# Designing a minibinder for a Bacillales phosphoribosyl-dephospho-CoA transferase

The target is phosphoribosyl-dephospho-CoA transferase from Bacillales.

Target sequence: MEIRTHDIIRVDDISKLVCLTEVPEWVTGELTDKPFVVVRRAAGLEGRVPVGIRGETRNQRFGCFLPEEECSIVISPEQLTKEKPWKQTDRRLSIVAIEVLDRVDELMTSEEMIWGPTGSVGFELASGLDTAHAGSDLDLVIRSDQPLPMDKAKRLVQELSQFPVHIDVQLETGKGACSLAEYSRGQDSLLLKTVNGPMLVKDPWSEH

Starting binder: VKTEKEREVIELFKRVLEAFEEELEWLGESSPEKRRIIEIAKKMAAEKGIMSPEEANKLIEKLWDEYRKNR

Predicted starting complex, target first:
Amino acid sequence: MEIRTHDIIRVDDISKLVCLTEVPEWVTGELTDKPFVVVRRAAGLEGRVPVGIRGETRNQRFGCFLPEEECSIVISPEQLTKEKPWKQTDRRLSIVAIEVLDRVDELMTSEEMIWGPTGSVGFELASGLDTAHAGSDLDLVIRSDQPLPMDKAKRLVQELSQFPVHIDVQLETGKGACSLAEYSRGQDSLLLKTVNGPMLVKDPWSEH
Amino acid sequence: VKTEKEREVIELFKRVLEAFEEELEWLGESSPEKRRIIEIAKKMAAEKGIMSPEEANKLIEKLWDEYRKNR
């Protein structure tokens, strides 16, 4: 089973986390209440997946590692899209970012995109815990192993801009991720986030 | 034309600096030195006003090297 950035992993035993720095007290509290971690875009340690824990504030982020043998329950953004757990929750009645998922799904299906929710919405859908709020953005990933046609990228950005919530899309290329909106502008250079750090590239699918 | 592209690059470089700040948040590290290096890079970018892609990538490599040294 391949584990990728944005995957959510349930941690059955927090003592198995490998932390290279002192663990803040808030992290232990978070994992007791919400025993789930997010796979980060970072270099792994041999046999260990880079993961992260988010607290209640933007400044509460903590990165560590989880041994591959402890990664038994892995929930990908695409699995959330396949199972569509947002159809089974009353949360969509009060959270706009969840409410729109049916319409986002229709758009992505019509464009034949491999996609899934990430961020606070993706975390809530994977964990069943209330982590999104009324003001939450909707964070999405689109996976494309092949160059995404520019006309399609522009169409997607335009359609997504019509929703009553701010939608951020990361385009995962296999080399890293870039903003779909930035890619759609067609500039000569764009920011690609890779496991070796952010960089400027001309083509997010090629090595140059 | 050329200057316009260099303005685009400097704006992208600023977004690269924001990405480095996000990475620092994950490490649970409160290193004033790493944050200061990023602030110096922000000031330099503001003073230049334009930047070639080659210049930007050299600076990014430097920042990444400093980041790795002080894990």
């Amino acid at each position: 089973m391949e584990i990728r950035t944005h995957d959510i992993i349930r941690v059955d035993d927090i003592s198995k986390l490998v932390c290279l720095t002192e663990v803040p007290e808030w992290v232990t509290g978070e994992l007791t209440d919400k025993p789930f971690v997010v796979v980060r875009r970072a270099a792994g340690l041999e046999g260990r997946v880079p993961v992260g824990i988010r607290g209640e504030t933007r400044n509460q982020r903590f990165g560590c590692f989880l041994p591959e043998e402890e990664c038994s329950i892995v929930i990908s953004p695409e699995q959330l899209t396949k199972e569509k757990p947002w159809k089974q929750t009353d949360r969509r009645l009060s959270i706009v970012a969840i409410e729109v998922l049916d319409r986002v799904d229709e758009l992505m299906t019509s464009e034949e995109m491999i996609w899934g929710p990430t961020g606070s919405v993706g975390f809530e859908l994977a964990s069943g815990l209330d982590t999104a709020h009324a003001g939450s953005d909707l964070d999405l990933v689109i996976r494309s192993d092949q160059p995404l046609p520019m006309d399609k990228a522009k169409r997607l950005v335009q359609e997504l801009s019509q929703f009553p919530v701010h939608i951020d899309v990361q385009l995962e290329t296999g080399k890293g991720a870039c903003s779909l909106a930035e890619y759609s502008r067609g500039q000569d250079s764009l920011l690609l986030k890779t496991v070796n750090g952010p960089m400027l590239v001309k083509d997010p699918w090629s090595e140059h | 034309v050329k200057t316009e592209k260099e303005r685009e690059v400097i704006e992208l470089f600023k977004r690269v600096l924001e990405a480095f700040e996000e990475e620092l948040e994950w490490l649970g590290e409160s290193s004033p030195e790493k944050r200061r290096i990023i602030e110096i890079a922000k000031k330099m970018a503001a003073e230049k006003g334009i930047m070639s892609p080659e210049e930007a990538n050299k600076l990014i490599e430097k920042l990444w090297d400093e980041y790795r040294k002080n894990r």

All structures and effects on binding described here come from computation, not from experiments.

## 1. K5Y+F20V+W26Y+L27H

In the binder's first helix, K5 pairs with target D188, F20 rests on target P198, and L27 has no steady partner. W26 lies across the target's R40, G52, R54 and R61 to G63.

Predicted affinity decreases sharply. The variant cannot be placed reliably on the target, so no single replacement can be blamed.

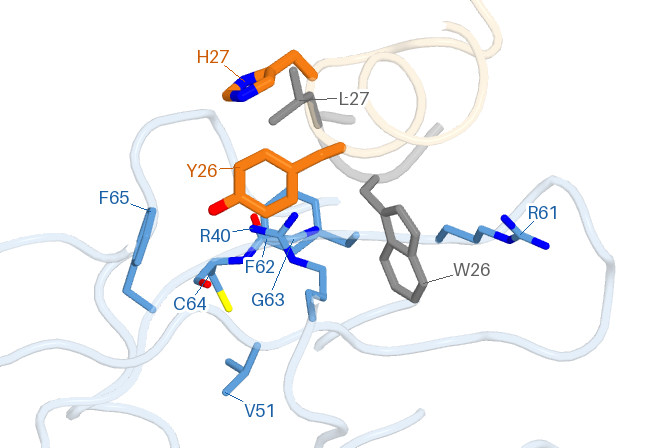
W26Y+L27H laid onto the earlier pose near target R40, R61 and F62, with old side chains gray, new ones orange and target residues blue. Throughout, dashed lines are the polar contacts of just the one model drawn; the description keeps to bonds found in a majority of the models.

## 2. E8H+A19V

Also in helix 1, E8 only grazes target Q187, while A19 touches target P198.

The result is a large predicted gain, and this becomes the working design. H8 lies against Q187 and hydrogen-bonds to the target's S189 backbone, while V19 keeps the P198 contact. Histidine probably suits this loop because it offers a ring and a hydrogen bond without placing a negative charge near target D188.

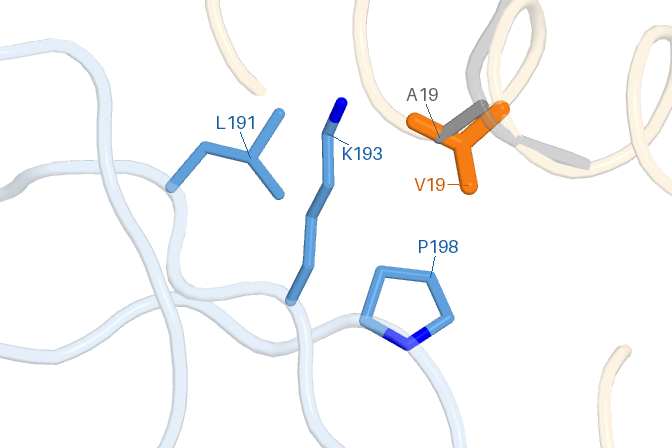
A19V beside target L191, K193 and P198.

## 3. L27A+N57Y

L27 brushes target T21. N57, in helix 3, touches target L200 and hydrogen-bonds to its backbone.

Predicted affinity falls steeply. Y57 still touches L200 but trades the backbone bond for one to target S189, which binder L12 no longer contacts. The bulky ring may crowd this patch, though L27A could also contribute.

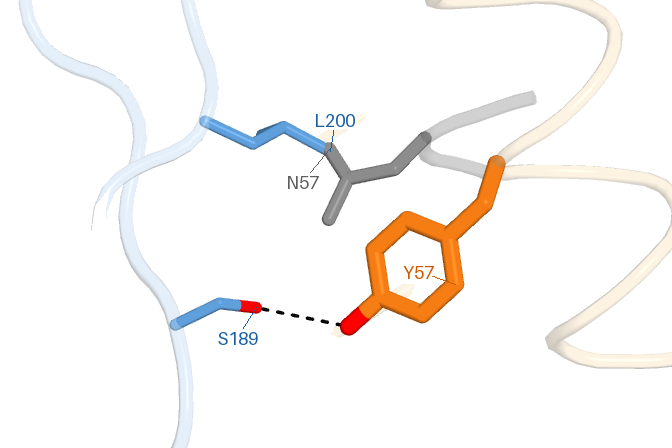
N57Y near target S189 and L200, with the old binder laid onto the new pose.

## 4. L12A+E23M+E25S+W26F

Along helix 1, L12 nestles against target S189, L190 and L200. E23 and E25 form salt bridges with target R40 and R61, respectively, and W26 covers the surface around those arginines.

A large predicted loss follows. F26 preserves the tryptophan's contacts, but A12 reaches only L200, M23 loses its salt bridge, and S25 merely hydrogen-bonds to R61. Reduced hydrophobic burial and lost charge pairing are both plausible causes.

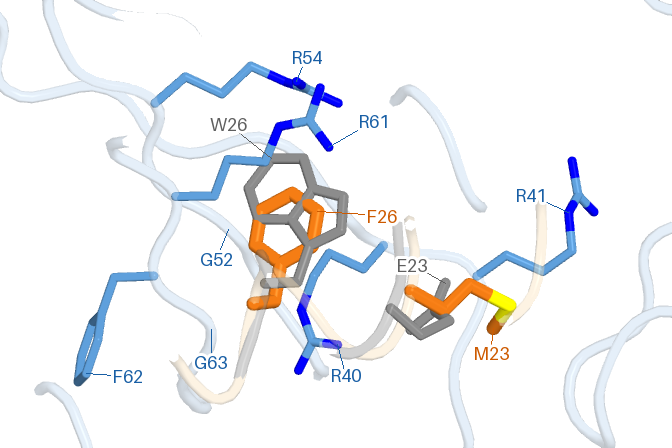
W26F+E23M near target R40, R41, R61 and F62.

## 5. V16A+K48R

V16, midway along helix 1, contacts target L191 and P198. K48, in helix 2, has no lasting target contact.

Predicted affinity increases, and both replacements enter the working design. A16 touches only P198, and R48 stays out of the interface. The contacts do not explain the gain, although alanine's preference for helices might help.

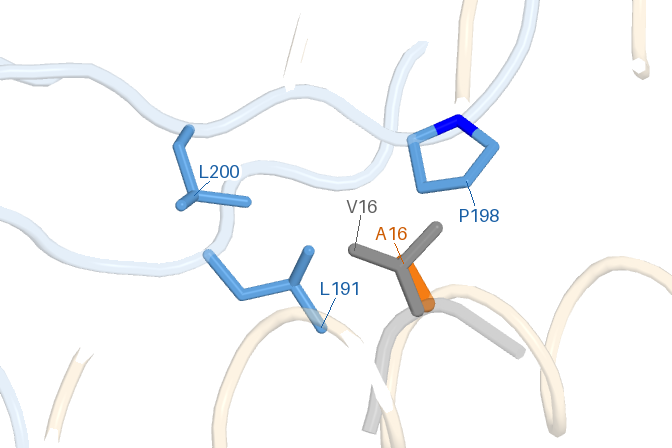
V16A facing target L191, P198 and L200.

## 6. E6M+R15K+W26E+W64F

E6 has no target partner, while R15 pairs with target E182 and leans on target L191. W26 covers the target's R40/R61 patch. In helix 3, W64 lies along target N196 to P198 and hydrogen-bonds to the N196 backbone.

This variant brings a predicted loss. K15 misses E182, and F64 retains only nonbonded contact with N196. E26 gains a salt bridge to R40, but those of binder E23 and E25 disappear. The lost interactions may outweigh the new one.

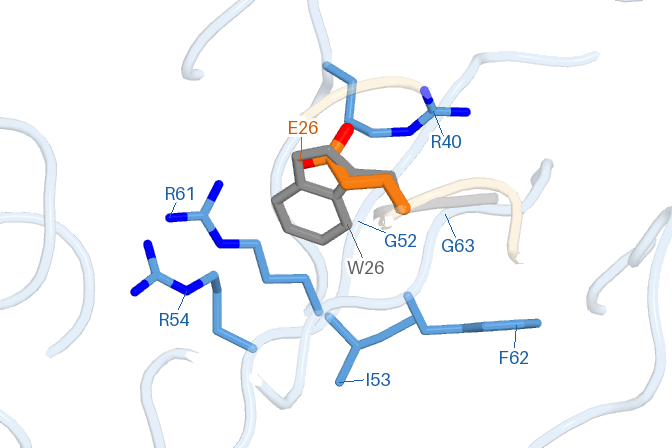
W26E among target R40, R54, R61 and G63.

## 7. L12A+R15Y+E25W+P53I

L12 sits against target S189, L190 and L200, R15 pairs with target E182, and E25 with target R61. P53, in helix 3, lightly touches S189 and L200.

Predicted affinity drops a long way, and no dependable binding arrangement emerges. Shrinking the leucine while removing charge pairs may be too disruptive, but the individual effects cannot be separated.

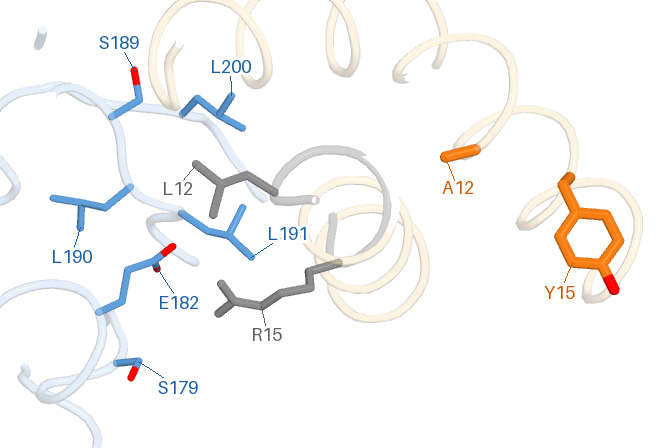
L12A+R15Y laid onto the earlier pose near target E182, L190, L191 and L200.

## 8. L12T+P53K+A56F+N57D

All of these residues face target L200. L12 and N57 contact it directly, N57 also through a backbone hydrogen bond, while P53 and A56 just skim it.

The predicted loss is large. The binder shifts, and none of the new side chains holds a steady contact. Polar and charged groups probably fit poorly around this leucine.

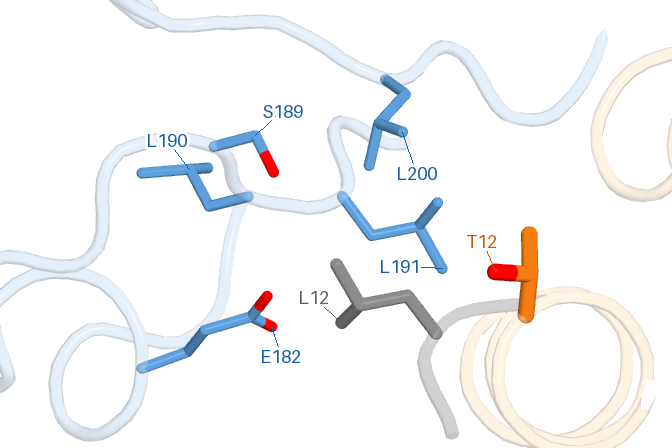
L12T near target S189, L190 and L200.

## 9. V19A+E25Q

V19 contacts target K193 and P198, and E25 forms a salt bridge with target R61.

Predicted affinity is essentially unchanged, so the working design stays. A19 hardly reaches P198, while Q25 hydrogen-bonds to the backbone of target R58 and N59. Unless the effects cancel, neither the valine nor this salt bridge is essential, which hints that E8H supplied much of the gain in variant 2.

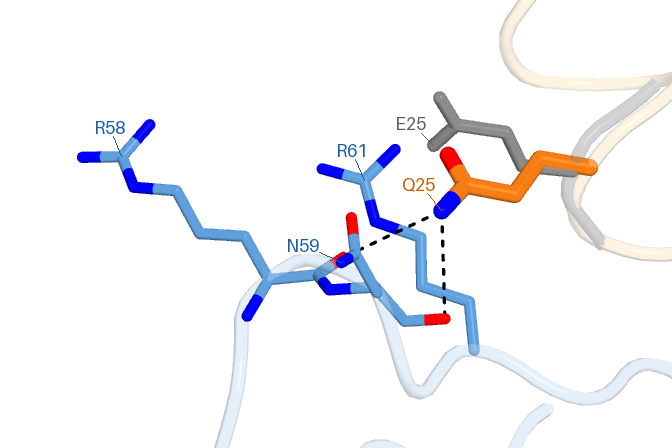
E25Q beside target R58, N59 and R61.

## 10. E23Q+E25L+W26E+E29A

Near the end of helix 1, E23 pairs with target R40, E25 pairs with target R61, and W26 spreads over that patch, bonding backbone to backbone with target G63. E29, in the following loop, has no steady partner.

The combination gives a predicted gain and becomes the working design. E26 takes over the R40 salt bridge and keeps the G63 bond. L25 rests against target N59 and R61, while Q23 makes only glancing contacts and A29 none that last.

W26E also appeared in variant 6, so context seems to matter. Here, removing the neighboring glutamates may spare E26 from repulsion and competition for R40.

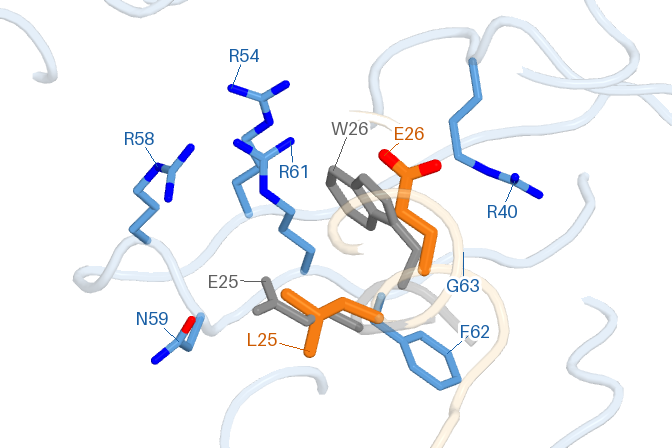
W26E+E25L near target R40, N59, R61 and G63.

## 11. L27E+W64F

L27 brushes target T21, and W64 now only skims target N196 and G197.

Predicted affinity decreases. E27 forms a salt bridge with target R40 and F64 touches N196, but binder V19, L25 and P53 lose contact with target K193, N59 and L200, respectively. An added salt bridge apparently does not compensate for looser packing elsewhere.

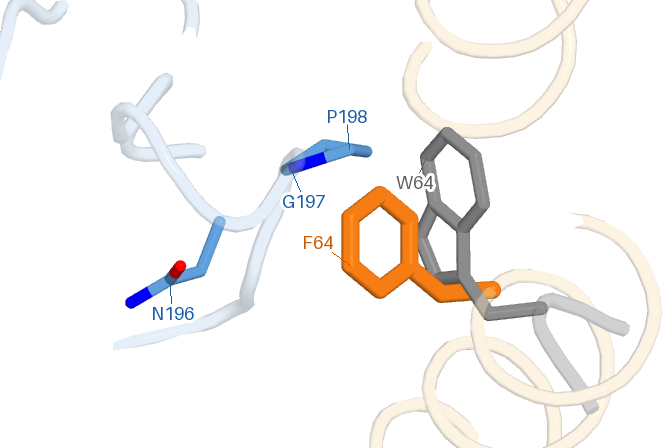
W64F beside target N196, G197 and P198.

## 12. L12A+L27I

L12 fits against target S189, L190 and L200, whereas L27 is marginally in contact with target T21.

There is a large predicted loss. A12 reaches only L200, binder P53 and N57 lose contacts on that same target strand, and I27 grazes T21 as before. A gap left by the missing leucine at position 12 is the likeliest cause, though L27I may add to it.

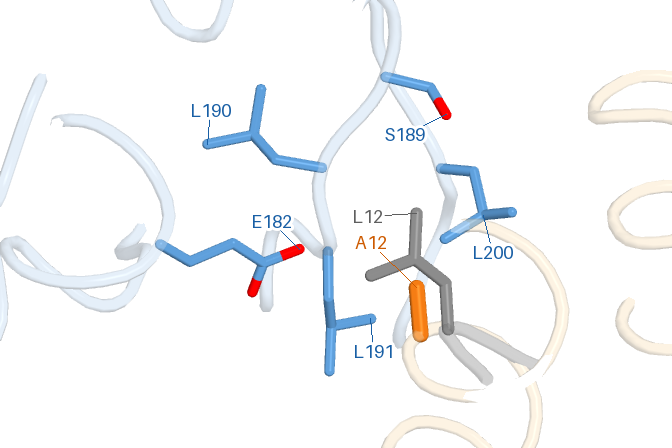
L12A facing target S189, L190 and L200.

## 13. L25D+L27H

L25 lies against target N59 and R61, with L27 at the interface edge by target T21.

The outcome is a predicted loss. D25 touches R61 without forming a salt bridge and gives up N59, while position 27 gains a backbone hydrogen bond to T21. Aspartate may be too short to cover the surface that leucine does.

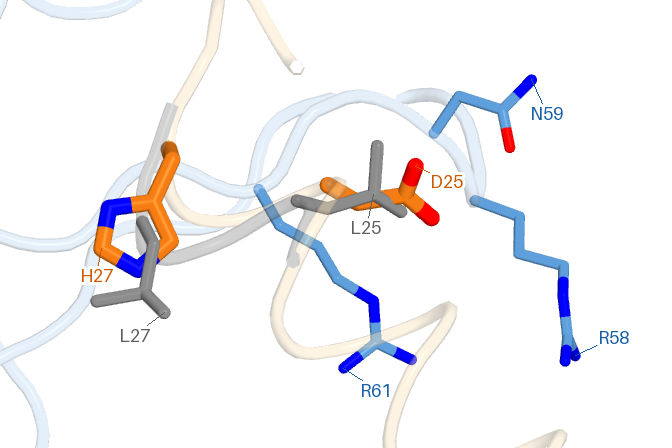
L25D+L27H with target R58, N59 and R61.

## 14. E22D+L27T

E22, in helix 1, forms salt bridges with target R58 and R61. L27 skims target T21.

Predicted affinity goes down. D22 keeps those salt bridges and T27 still skims T21, so the contacts offer no explanation. Leucine at 27 might support the binder's own fold.

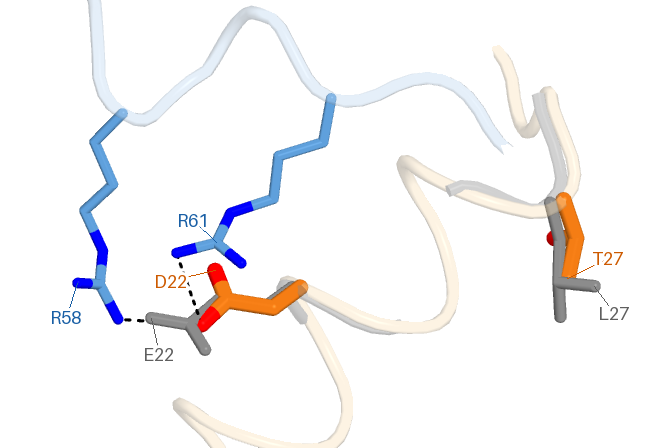
E22D+L27T with target R58 and R61.

## 15. V19N+E22D

V19 touches target K193 and P198, and E22 pairs with target R58 and R61.

Predicted affinity holds about level, and the working design is retained. N19 and D22 reproduce the old contacts, suggesting that both sites allow some latitude. E22D being tolerated here points toward L27T as the problem in variant 14.

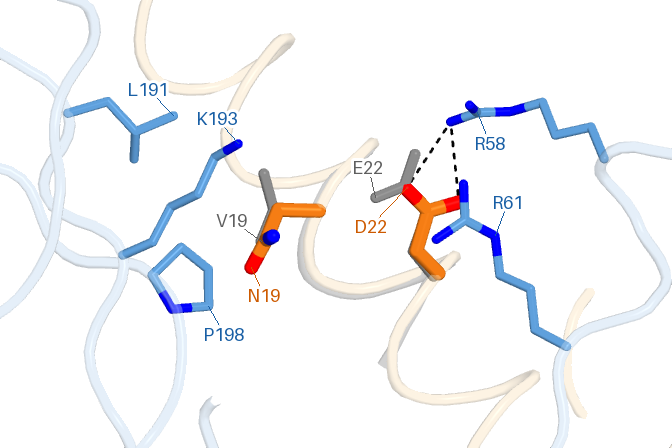
V19N+E22D near target R58, R61, K193 and P198.

## 16. L25M+L27V

L25 contacts target N59 and R61, while L27 makes faint contact with target T21.

A predicted loss results. M25 keeps N59 but leaves R61, and V27 remains peripheral. Flexible methionine may fit less snugly than leucine, or valine, a poorer helix former, may unsettle the end of helix 1.

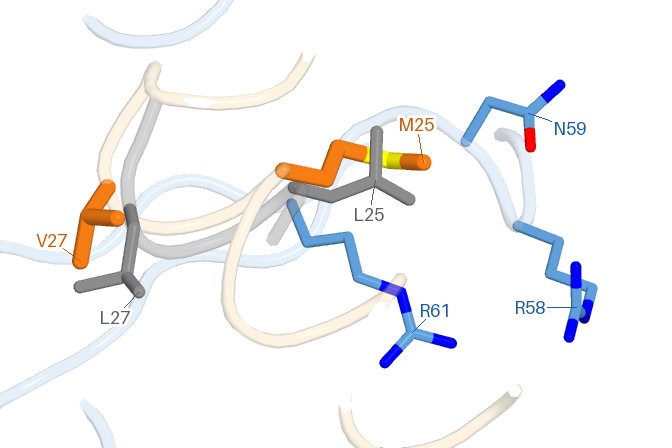
L25M+L27V with target R58, N59 and R61.

## 17. K5Q+R15E+E26Q+P53E

K5, R15 and E26 form salt bridges with target D188, E182 and R40, respectively. P53 rests on target L200.

Predicted affinity decreases greatly. The binder moves, Q5 makes only a hydrogen bond to D188, and Q26 keeps just the backbone bond to target G63. E53 still touches L200, but E15 puts a negative charge beside E182. Lost charge complementarity is the probable reason.

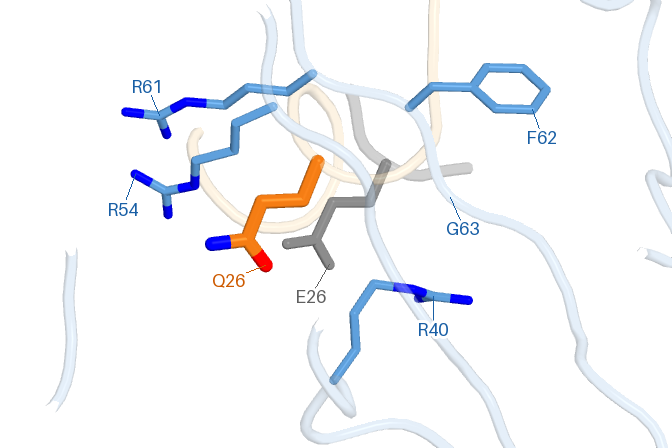
E26Q near target R40, R61 and G63.

## What this target wants from a binder

The best design overall is variant 10, which carries E8H+V16A+A19V+E23Q+E25L+W26E+E29A+K48R and shows a large predicted gain over the start.

Final binder: VKTEKERHVIELFKRALEVFEEQLLELGASSPEKRRIIEIAKKMAAERGIMSPEEANKLIEKLWDEYRKNR

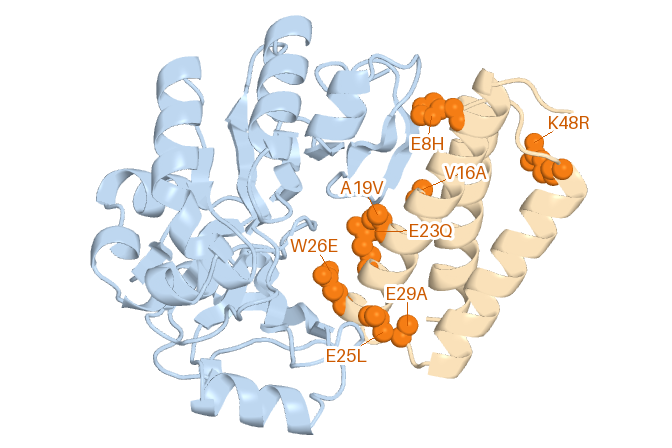
The final complex, with the target pale blue, the binder pale orange and side chains that differ from the start as orange spheres.

The predictions favor a first helix that matches the target's charges: binder K5 and R15 opposite target D188 and E182, an acid at binder position 22 for target R58 and R61, and binder E26 for target R40, with neutral neighbors at 23, 25 and 29.

They also favor leucine at binder position 12 against target L190 and L200, supported by binder P53 and N57. Binder H8 suits the target's Q187 to S189 loop, binder L25 covers target N59 and R61, and a small residue at binder position 16 suffices against target P198. Position 19 looks tolerant.

The modelled losses argue against shrinking binder L12, replacing binder N57 with a ring or an acid, and placing negative charge near target E182. Binder L27 is also worth keeping despite its minimal contact, since every variant that replaces it loses predicted affinity. Replacements were always tested in combination, so these preferences for individual positions remain inferences.